Antibody Fv Mutants Against a Clan AA Aspartic Protease

The target is a Clan AA aspartic protease from Candidatus Gottesmanbacteria; the sequence shown may be one domain of it.

Target sequence: MIYLSASHHPHAKVHVKFNNTWSTVDCLIDTGFSSGIALPVKYLSLINERAKWRQSFELADGSLVELDVYKLSIRYADKTKIVSAIFSQGKDALLGVEFLDGYSLFLDLKNYKVSLS

Starting antibody Fv, VH and VL, each chain numbered sequentially from its first residue: VH: QVQLVESGGGVVQPGRSLRLSCASSGFTLIYHSMHWVRQPPGKGLEWVAFISLSGRFKYYSDSVKGRFTISRDNSKNTVYLQMNSLRAEDTALYYCAREGGTEFFTANFDYWGQGTLVTVSS VL: EIVLTQSPSSLSASVQDRVTITCRASQVIKRSLAWFQQKPGKAPKLLIYAASKLQSGVPSRFRGSGSGTDFTLTISSLQPEDFATYYCQQILTSERTFGGGTKVDIK

This is the structural model for those sequences.
Amino acid sequence: MIYLSASHHPHAKVHVKFNNTWSTVDCLIDTGFSSGIALPVKYLSLINERAKWRQSFELADGSLVELDVYKLSIRYADKTKIVSAIFSQGKDALLGVEFLDGYSLFLDLKNYKVSLS
Amino acid sequence: QVQLVESGGGVVQPGRSLRLSCASSGFTLIYHSMHWVRQPPGKGLEWVAFISLSGRFKYYSDSVKGRFTISRDNSKNTVYLQMNSLRAEDTALYYCAREGGTEFFTANFDYWGQGTLVTVSS
Amino acid sequence: EIVLTQSPSSLSASVQDRVTITCRASQVIKRSLAWFQQKPGKAPKLLIYAASKLQSGVPSRFRGSGSGTDFTLTISSLQPEDFATYYCQQILTSERTFGGGTKVDIK
């Protein structure tokens, strides 16, 4: 499911595989985020996957931070992709360009329409 | 309330070993990377060691590399520093520090313990 | 290893003075710099992160600025509780090196 929030930000509900279980995660669509998904740290207790590497990320304030990077499976509209995932202290999950690549994202803030196909 | 309590410090002779513990409470340890930082008496802060939240990645300052080992036991909410082949220059107050904050991606040392004193002397 | 050079190493000031402390990095660290305050017998306390962002609960008289290699901590009107030692820390890498410290004493 894809929708605009009350503040007009695009969101998608996707399925993320945690260990052997699929869970629905409501994600803010963020074309400024290069990786696949950023998840709140509360989801760490649900995974058995080990971090694969560490990578530097530039934040909006211009600072850099090193973070553990994981590989996770995400399913949307009967398609499954394995993407890079990081965990954050924030409350929102982000869906980034690595996941969105291969979809058409349409955002019309004049008519309040959004689609991902 | 977030708390970090270091223990295991003491007086030891050069060449001996010591194991420090950092007991955590008031937060979920598995969500946080952790560090050890030391301060020799009357001197400045020196970063010592890092362990990532997954426990998979560990980094050390050049002054302790090969001699010290950081580890974590998340079931006991505790981080450890195994210190081998101790030298006089390792004499310091040893702090553990948490990476955290309220921002989306944060690696700031937002909480510290009170420290445990290690004295290496003959 | 990223080396941080603080100056001055110590200073004396009066209540209400404006105090400025500098930190220079040996390589470009963009905005990946934090400032800490330490009082005798206490653990360090985070004041500023991301070069200029104020940590929650820190008075607005503390101000951080700079990017790249040159950074400044300013206390606009020094208060009695501000007499302490101040440290910068780089957070670009997981090897969190600190500056040598700046002791701020009462004049």

Nothing here was measured in a laboratory: every structure, contact and change in binding comes from a structure prediction model.

1. The first mutant combines VH Ser52→Tyr in CDR-H2 with VL Arg31→Tyr in CDR-L1. Benchmarked against the starting design, which is the first baseline, this double mutant is predicted to rank far lower for binding. In the baseline, VH Ser52 hydrogen-bonds to target Asp68, while VL Arg31 hydrogen-bonds to the backbone of target Asp61 and packs against Gly62 and Ser63. The model places neither new tyrosine with confidence, so there are no reliable new contacts to compare. One plausible inference is that tyrosine is too bulky where a small serine sat, but the two mutations are not separated. The baseline stays as it was.

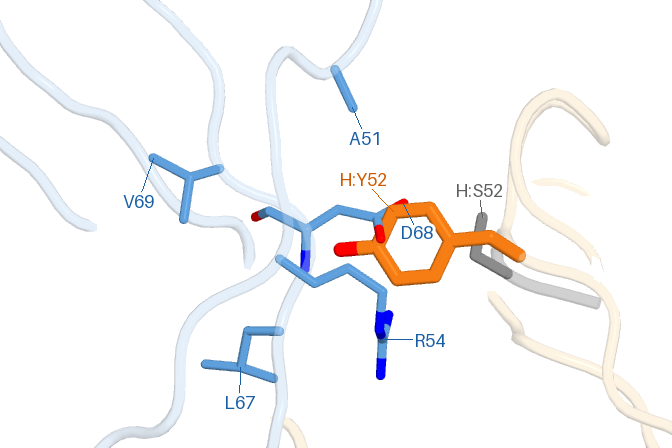
VH Ser52→Tyr near target Arg54 and Asp68, with the mutant laid onto the earlier design's pose: old side chain gray, new one orange, target residues blue. Dashes in these pictures mark polar contacts in a single prediction; the description keeps to bonds found in a majority of the models.

2. Next come VH Tyr31→Trp in CDR-H1 and VH Phe57→Gln in CDR-H2. Together they are predicted to make binding much weaker. Tyr31 packs on target Val41, Lys42 and Leu44, and its backbone hydrogen-bonds to Gln89. Phe57 lies against target Trp53, Arg54 and Asp68. Neither replacement gets a trustworthy position in the model. Glutamine has no aromatic ring to offer Trp53 and Arg54, which may contribute to the loss, though the pairing leaves each mutation's share unknown. The baseline is unchanged.

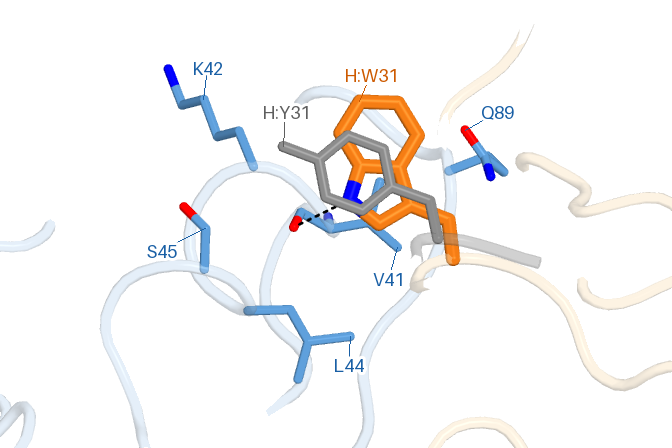
VH Tyr31→Trp in CDR-H1, shown with target Val41, Lys42, Leu44 and Gln89.

3. This mutant has a single mutation, VH Phe104→Gln in CDR-H3. Against the target, it is predicted to make for a better binder. Phe104 packs on target Ala38, Ser88, Gly90 and Leu94, and pairs backbone to backbone with Gln89. Gln104 keeps that backbone pairing and the packing on Ser88 and Gly90, gives up Ala38 and Leu94, and adds a side-chain hydrogen bond to the backbone of Asp92. The likely reason is that a polar side chain can use a backbone partner that phenylalanine cannot. Gln104 is carried forward into the new baseline.

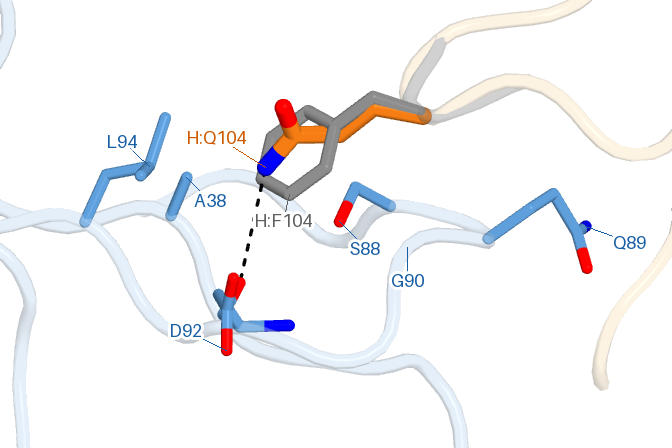
VH Phe104→Gln in CDR-H3, shown with target Ser88, Gln89, Gly90 and Asp92.

4. Two mutations are made on the new baseline: VH His32→Leu in CDR-H1 and VL Leu92→Tyr in CDR-L3. So, this mutant versus the baseline: it is predicted to bind more weakly. VH residue 32 makes only slight contact with target Gln89, as histidine or as leucine. VL residue 92 packs on target Leu64 both before and after. The listed contacts therefore do not explain the drop, and the pairing hides which mutation causes it. Neither is kept.

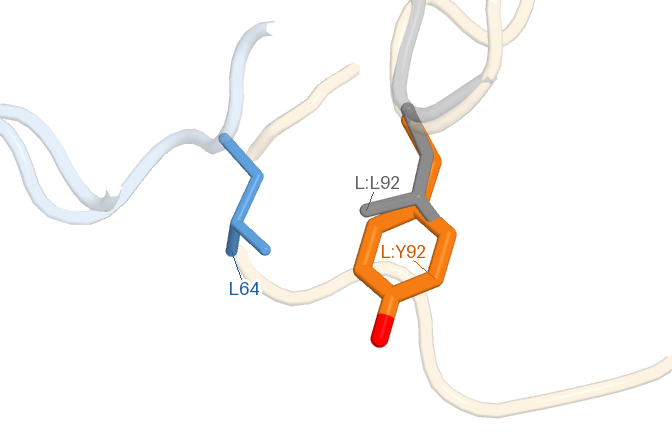
VL Leu92→Tyr in CDR-L3, shown with target Leu64.

5. VH Phe50→Trp in CDR-H2 is tested alone. Benchmarked against the baseline, the Trp50 mutant is predicted to rank far lower for binding. Phe50 packs on target Arg54, a strand residue that also receives Phe57 and Tyr59 from the same CDR. Tryptophan is aromatic too, yet the model cannot settle on a position for it. Since aromatic character is retained, the extra size is the likelier problem. Phe50 stays in the baseline.

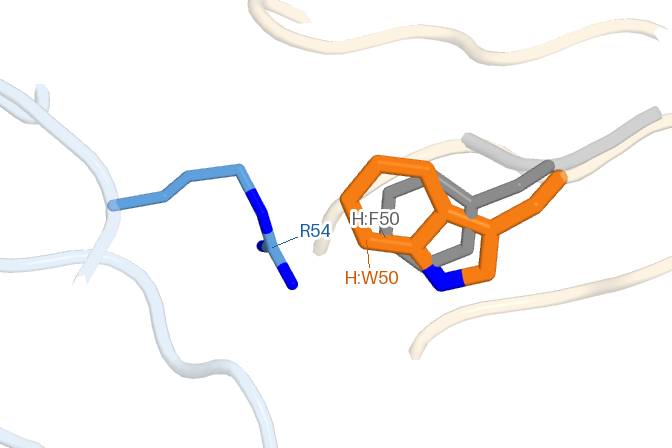
VH Phe50→Trp in CDR-H2, shown with target Arg54.

6. VH Arg56→His, also in CDR-H2, is another single mutation. It is predicted to make binding no different. Arg56 sits close to target Arg50, a like charge, while its side chain hydrogen-bonds to the backbone of Ala51 and packs on that residue. His56 keeps the hydrogen bond to the Ala51 backbone, and now packs on and hydrogen-bonds to Arg50. Removing a full positive charge should ease repulsion, but here any such gain does not show in the overall prediction. The baseline keeps Arg56.

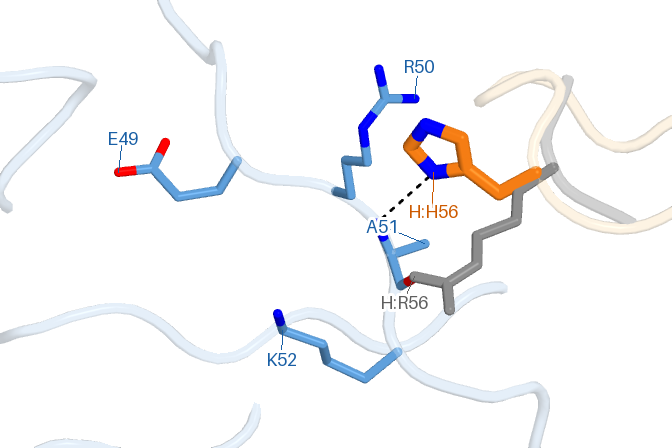
VH Arg56→His in CDR-H2, shown with target Arg50 and Ala51.

7. VH Ser52→Thr and VH Tyr59→Ile, both in CDR-H2, are introduced together. Against the target, the pair is predicted to make for a much worse binder. Thr52 keeps the hydrogen bond to target Asp68 and adds packing on Arg54 and Asp68. Ile59, however, has no lasting contact with the target, whereas Tyr59 packs on Arg54. Nearby, the backbone hydrogen bond from VH Ser54 to Asp68 also disappears. Losing an aromatic ring beside Arg54 is a reasonable suspect, but the threonine cannot be cleared. The baseline stands.

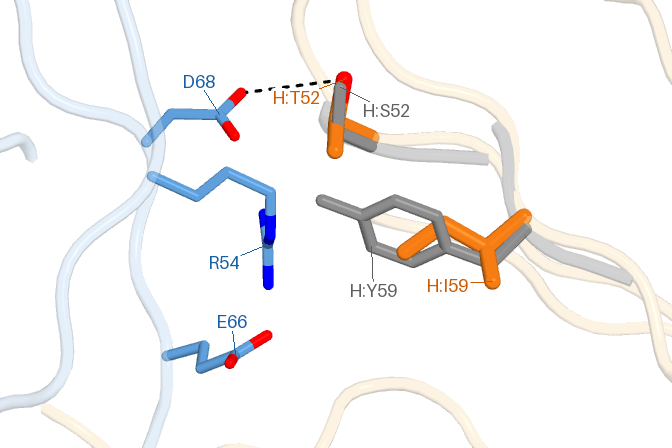
VH Ser52→Thr and VH Tyr59→Ile in CDR-H2, shown with target Arg54 and Asp68.

8. This mutant pairs VH Ile30→Met in CDR-H1 with VH Arg56→Asp in CDR-H2. So, the double mutant versus the baseline: it is predicted to bind tighter. Ile30 only grazes target Leu44, while Met30 packs on both Leu44 and Ser45. At position 56, a like-charge approach to target Arg50 becomes a salt bridge, and the side chain still hydrogen-bonds to the backbone of Ala51. Opposite charges attract, so the aspartate plausibly helps, but the methionine may share the credit. Both mutations are carried forward.

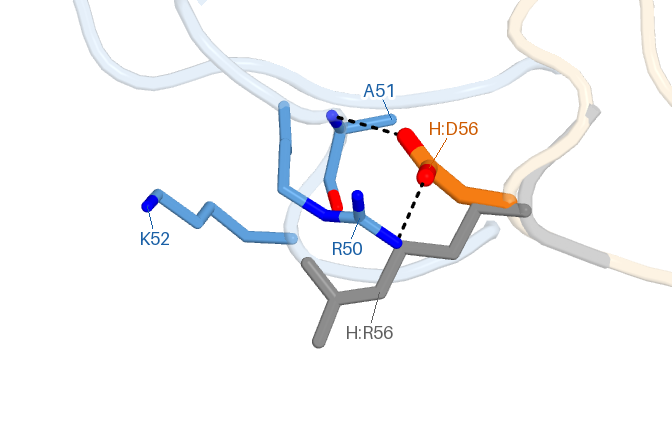
VH Arg56→Asp in CDR-H2, shown with target Arg50 and Ala51.

9. VH Phe50→Tyr returns to CDR-H2 as a single mutation. Benchmarked against the updated baseline, the Tyr50 mutant is predicted to rank lower for binding. Tyr50 still packs on target Arg54 and even gains a hydrogen bond to it. Meanwhile VH Ser54 loses both its backbone and its side-chain hydrogen bonds to target Asp68. The likely inference is that the added polar hydroxyl group disturbs its surroundings more than its new bond repays. Phe50 remains in the baseline.

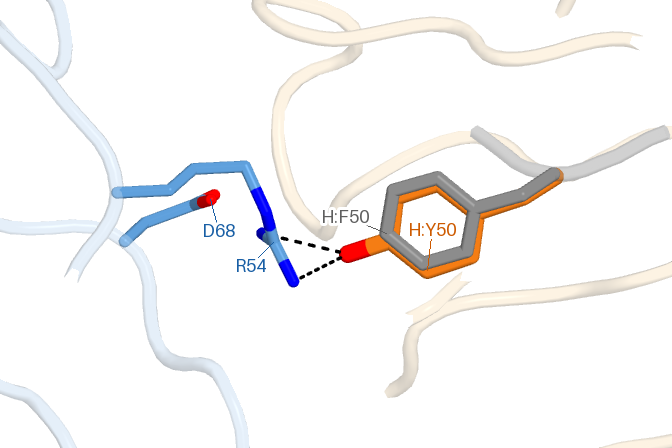
VH Phe50→Tyr in CDR-H2, shown with target Arg54 and Asp68.

10. VH Tyr31→Met in CDR-H1 is combined with VH Phe50→Trp in CDR-H2. The two are predicted to make binding much weaker. Met31 still packs on target Val41 and keeps the backbone hydrogen bond to Gln89, but loses Lys42 and Leu44. Trp50 is now placed, and packs on Arg54 as Phe50 does. Elsewhere, VH Ser54 loses both hydrogen bonds to Asp68, and VL Ser94 loses one to Glu66. The larger tryptophan may again be hard to accommodate, though methionine's part is not isolated. The baseline is kept.

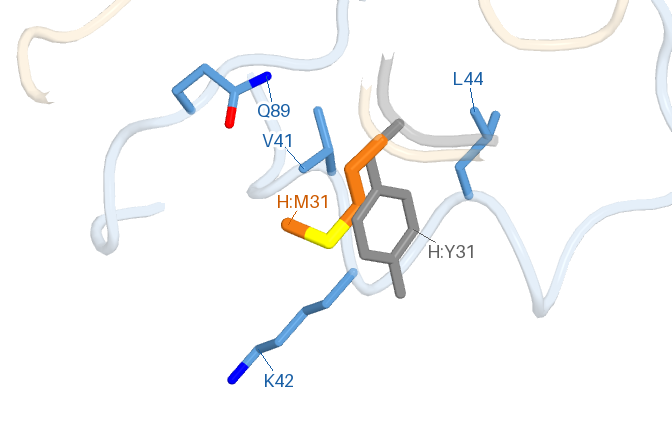
VH Tyr31→Met in CDR-H1, shown with target Val41, Lys42, Leu44 and Gln89.

11. VH Thr106→Tyr in CDR-H3 joins VL Leu92→Val in CDR-L3. Against the target, this pair is predicted to make for a better binder. Thr106 has no steady contact in the baseline, while Tyr106 packs on target Gln89. Val92 packs on Leu64 just as Leu92 does. There are costs: VH Gln104 loses a hydrogen bond to Ser88 and its packing on Gly90, and VL Glu95 comes near the like-charged Glu66. The larger tyrosine surface is a plausible source of the gain, but valine's effect is not known separately. Both mutations enter the baseline.

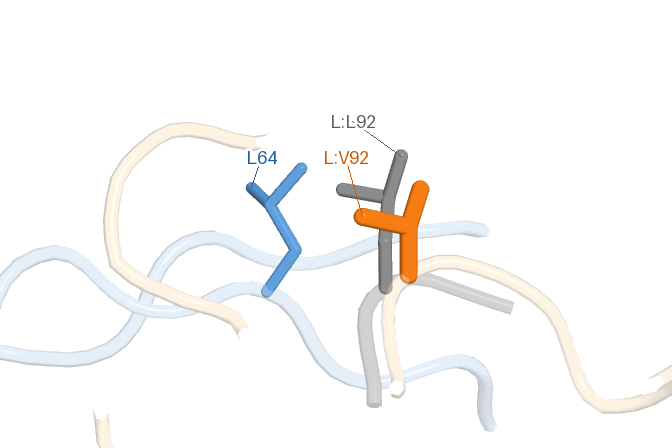
VL Leu92→Val in CDR-L3, shown with target Leu64.

12. VH Asp56→Arg in CDR-H2 and VH Tyr106→Ile in CDR-H3 come next. So, this mutant versus the baseline: it is predicted to bind more weakly. Asp56 forms a salt bridge with target Arg50, packs on Arg50 and Ala51, and hydrogen-bonds to the Ala51 backbone. Arg56 keeps the contacts with Ala51 but places like charge beside Arg50. Ile106 gives up the packing on Gln89 for glancing contact with Leu59 and Asp61. Charge repulsion may contribute, but the two changes cannot be told apart. Asp56 and Tyr106 stay.

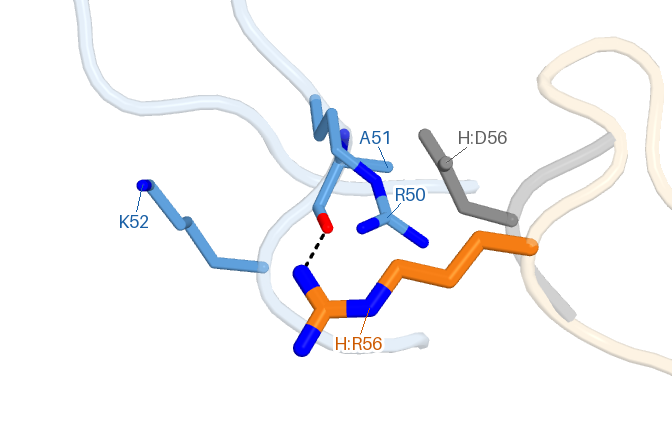
VH Asp56→Arg in CDR-H2, shown with target Arg50 and Ala51.

13. Two CDR-H2 mutations follow, VH Leu53→Ile and VH Asp56→Tyr. Benchmarked against the baseline, the double mutant is predicted to rank about equally for binding. Ile53 packs on target Leu44 as Leu53 does, which fits the similar size and greasiness of the two side chains. Tyr56 still packs on Arg50 but loses the salt bridge, along with the contacts to Ala51. That bridge therefore does not look indispensable, unless Ile53 quietly compensates. The baseline does not change.

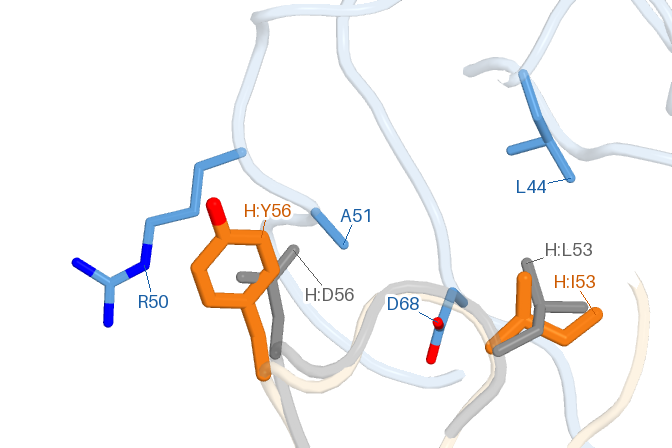
VH Leu53→Ile and VH Asp56→Tyr in CDR-H2, shown with target Leu44 and Arg50.

14. VH His32→Tyr in CDR-H1 is paired with VH Ala107→Val in CDR-H3. Together they are predicted to make binding no different, or nearly so. Residue 32 has no steady target contact in either form. Ala107 only brushes target Val65, whereas Val107 packs on it. Valine offers a little more nonpolar surface, yet this added contact brings no visible overall benefit. Neither mutation is adopted.

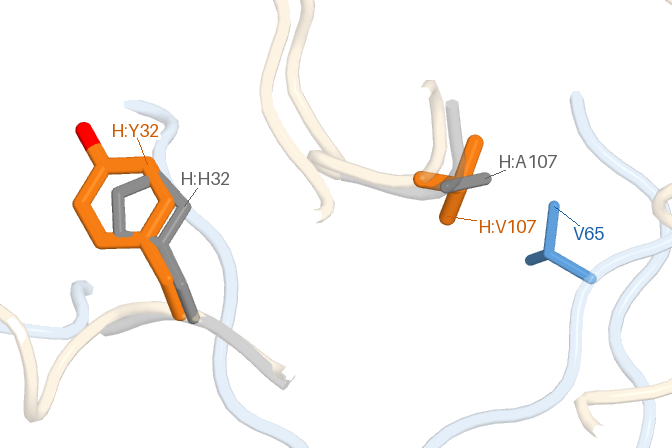
VH Ala107→Val in CDR-H3 and VH His32→Tyr in CDR-H1, shown with target Val65.

15. VL Thr93→Asn in CDR-L3 is a single mutation. Against the target, it is predicted to make for a more or less unchanged binder. Residue 93 has only marginal contact with target Glu66 before and after. VL Arg31 loses its packing on Ser63, while VL Glu95 no longer sits close to Glu66. Exchanging one small polar side chain for another at the margin of the interface plausibly matters little. Thr93 stays in the baseline.

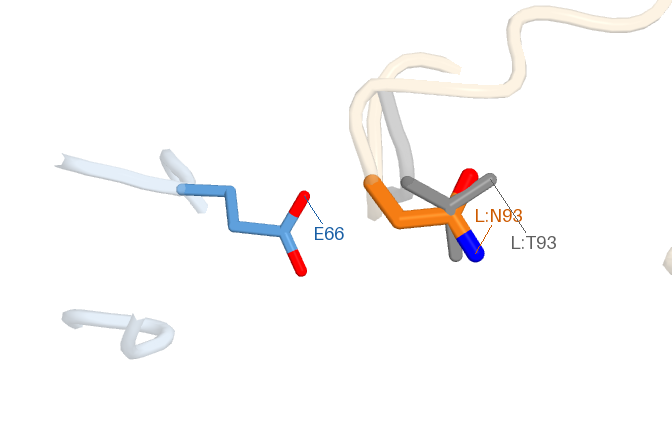
VL Thr93→Asn in CDR-L3, shown with target Glu66.

16. The last mutant combines VH Phe57→Ala in CDR-H2 with VL Arg31→Tyr in CDR-L1. So, the double mutant versus the baseline: it is predicted to bind far more weakly. Phe57 packs on target Ala51, Trp53, Arg54 and Asp68; Ala57 retains only Arg54. VL Tyr31 still packs on Gly62 and Ser63, but lacks arginine's hydrogen bond to the Asp61 backbone. VH Tyr31 also loses Leu44, and VH Ser54 its backbone hydrogen bond to Asp68. Removing a large aromatic side chain probably costs much of the packing, though the share due to VL Tyr31 is unresolved. The baseline stands.

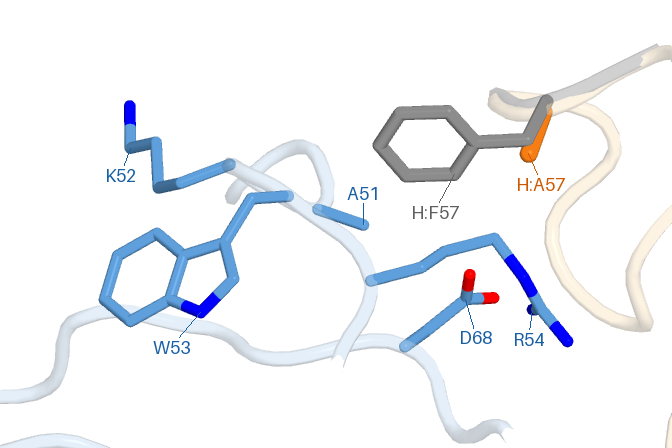
VH Phe57→Ala in CDR-H2, shown with target Ala51, Trp53, Arg54 and Asp68.

The overall best design is thus the baseline reached with mutant 11. It carries VH Ile30→Met, Arg56→Asp, Phe104→Gln and Thr106→Tyr, plus VL Leu92→Val, and is predicted to bind far better than the starting design.

Final design, VH and VL: VH: QVQLVESGGGVVQPGRSLRLSCASSGFTLMYHSMHWVRQPPGKGLEWVAFISLSGDFKYYSDSVKGRFTISRDNSKNTVYLQMNSLRAEDTALYYCAREGGTEQFYANFDYWGQGTLVTVSS VL: EIVLTQSPSSLSASVQDRVTITCRASQVIKRSLAWFQQKPGKAPKLLIYAASKLQSGVPSRFRGSGSGTDFTLTISSLQPEDFATYYCQQIVTSERTFGGGTKVDIK

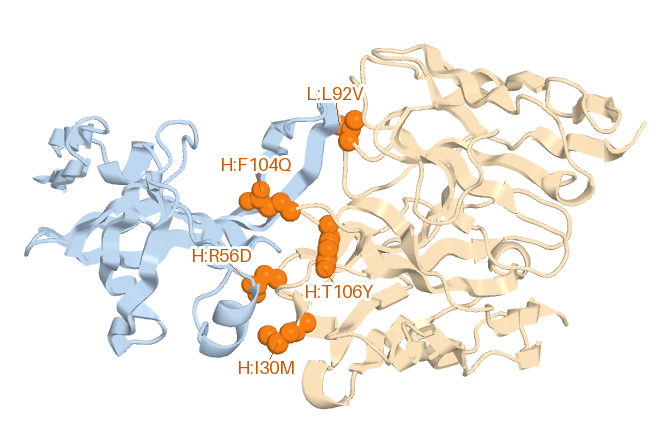
The whole final complex, with the target pale blue, the binder pale orange, and the side chains that differ from the start as orange spheres.

What this target wants from a binder, as far as the predictions go, is an aromatic CDR-H2 around Arg54. VH Phe50, Phe57 and Tyr59 all pack there. At position 50 the predictions favor phenylalanine itself: tyrosine and tryptophan each do worse alone. Keeping Phe57 and Tyr59 is also favored, but their replacements were tested only in pairs.

Beside them, small polar side chains suit Asp68. VH Ser52 and Ser54 both hydrogen-bond to it, and mutants that lose bonds from Ser54 fare worse. Replacing Ser52 looks risky, with the same doubt about paired mutations. VH position 56 faces Arg50 and is more forgiving. Aspartate is a sensible choice for its opposite charge, but histidine matched arginine, and tyrosine, alongside Ile53, matched aspartate.

In CDR-H1, a nonpolar residue at VH 30 and tyrosine at 31 cover the patch around Val41 and Leu44. In CDR-H3, glutamine at 104 is the clearest single improvement, VH Phe105 fills a mostly nonpolar site formed by Leu59, Leu67, Ile86 and Ser88, and tyrosine at 106 is favored over threonine or isoleucine, though only in combinations.

The light chain contributes charge and polarity: VL Lys30 pairs with Glu58, Lys53 with Asp61, and Ser94 hydrogen-bonds to Arg54 and Glu66. VL Arg31 is best left alone, since both mutants with tyrosine there fall far behind, each with a second mutation. VL 92 needs a modest nonpolar side chain against Leu64.

The predictions advise against enlarging or adding polarity to VH Phe50, stripping aromatic rings from around Arg54, and placing positive charge near Arg50 when a negative or neutral side chain will do. They also show that added contact is no guarantee: Tyr50 gains a hydrogen bond and Val107 gains packing, yet neither mutant is predicted to bind better.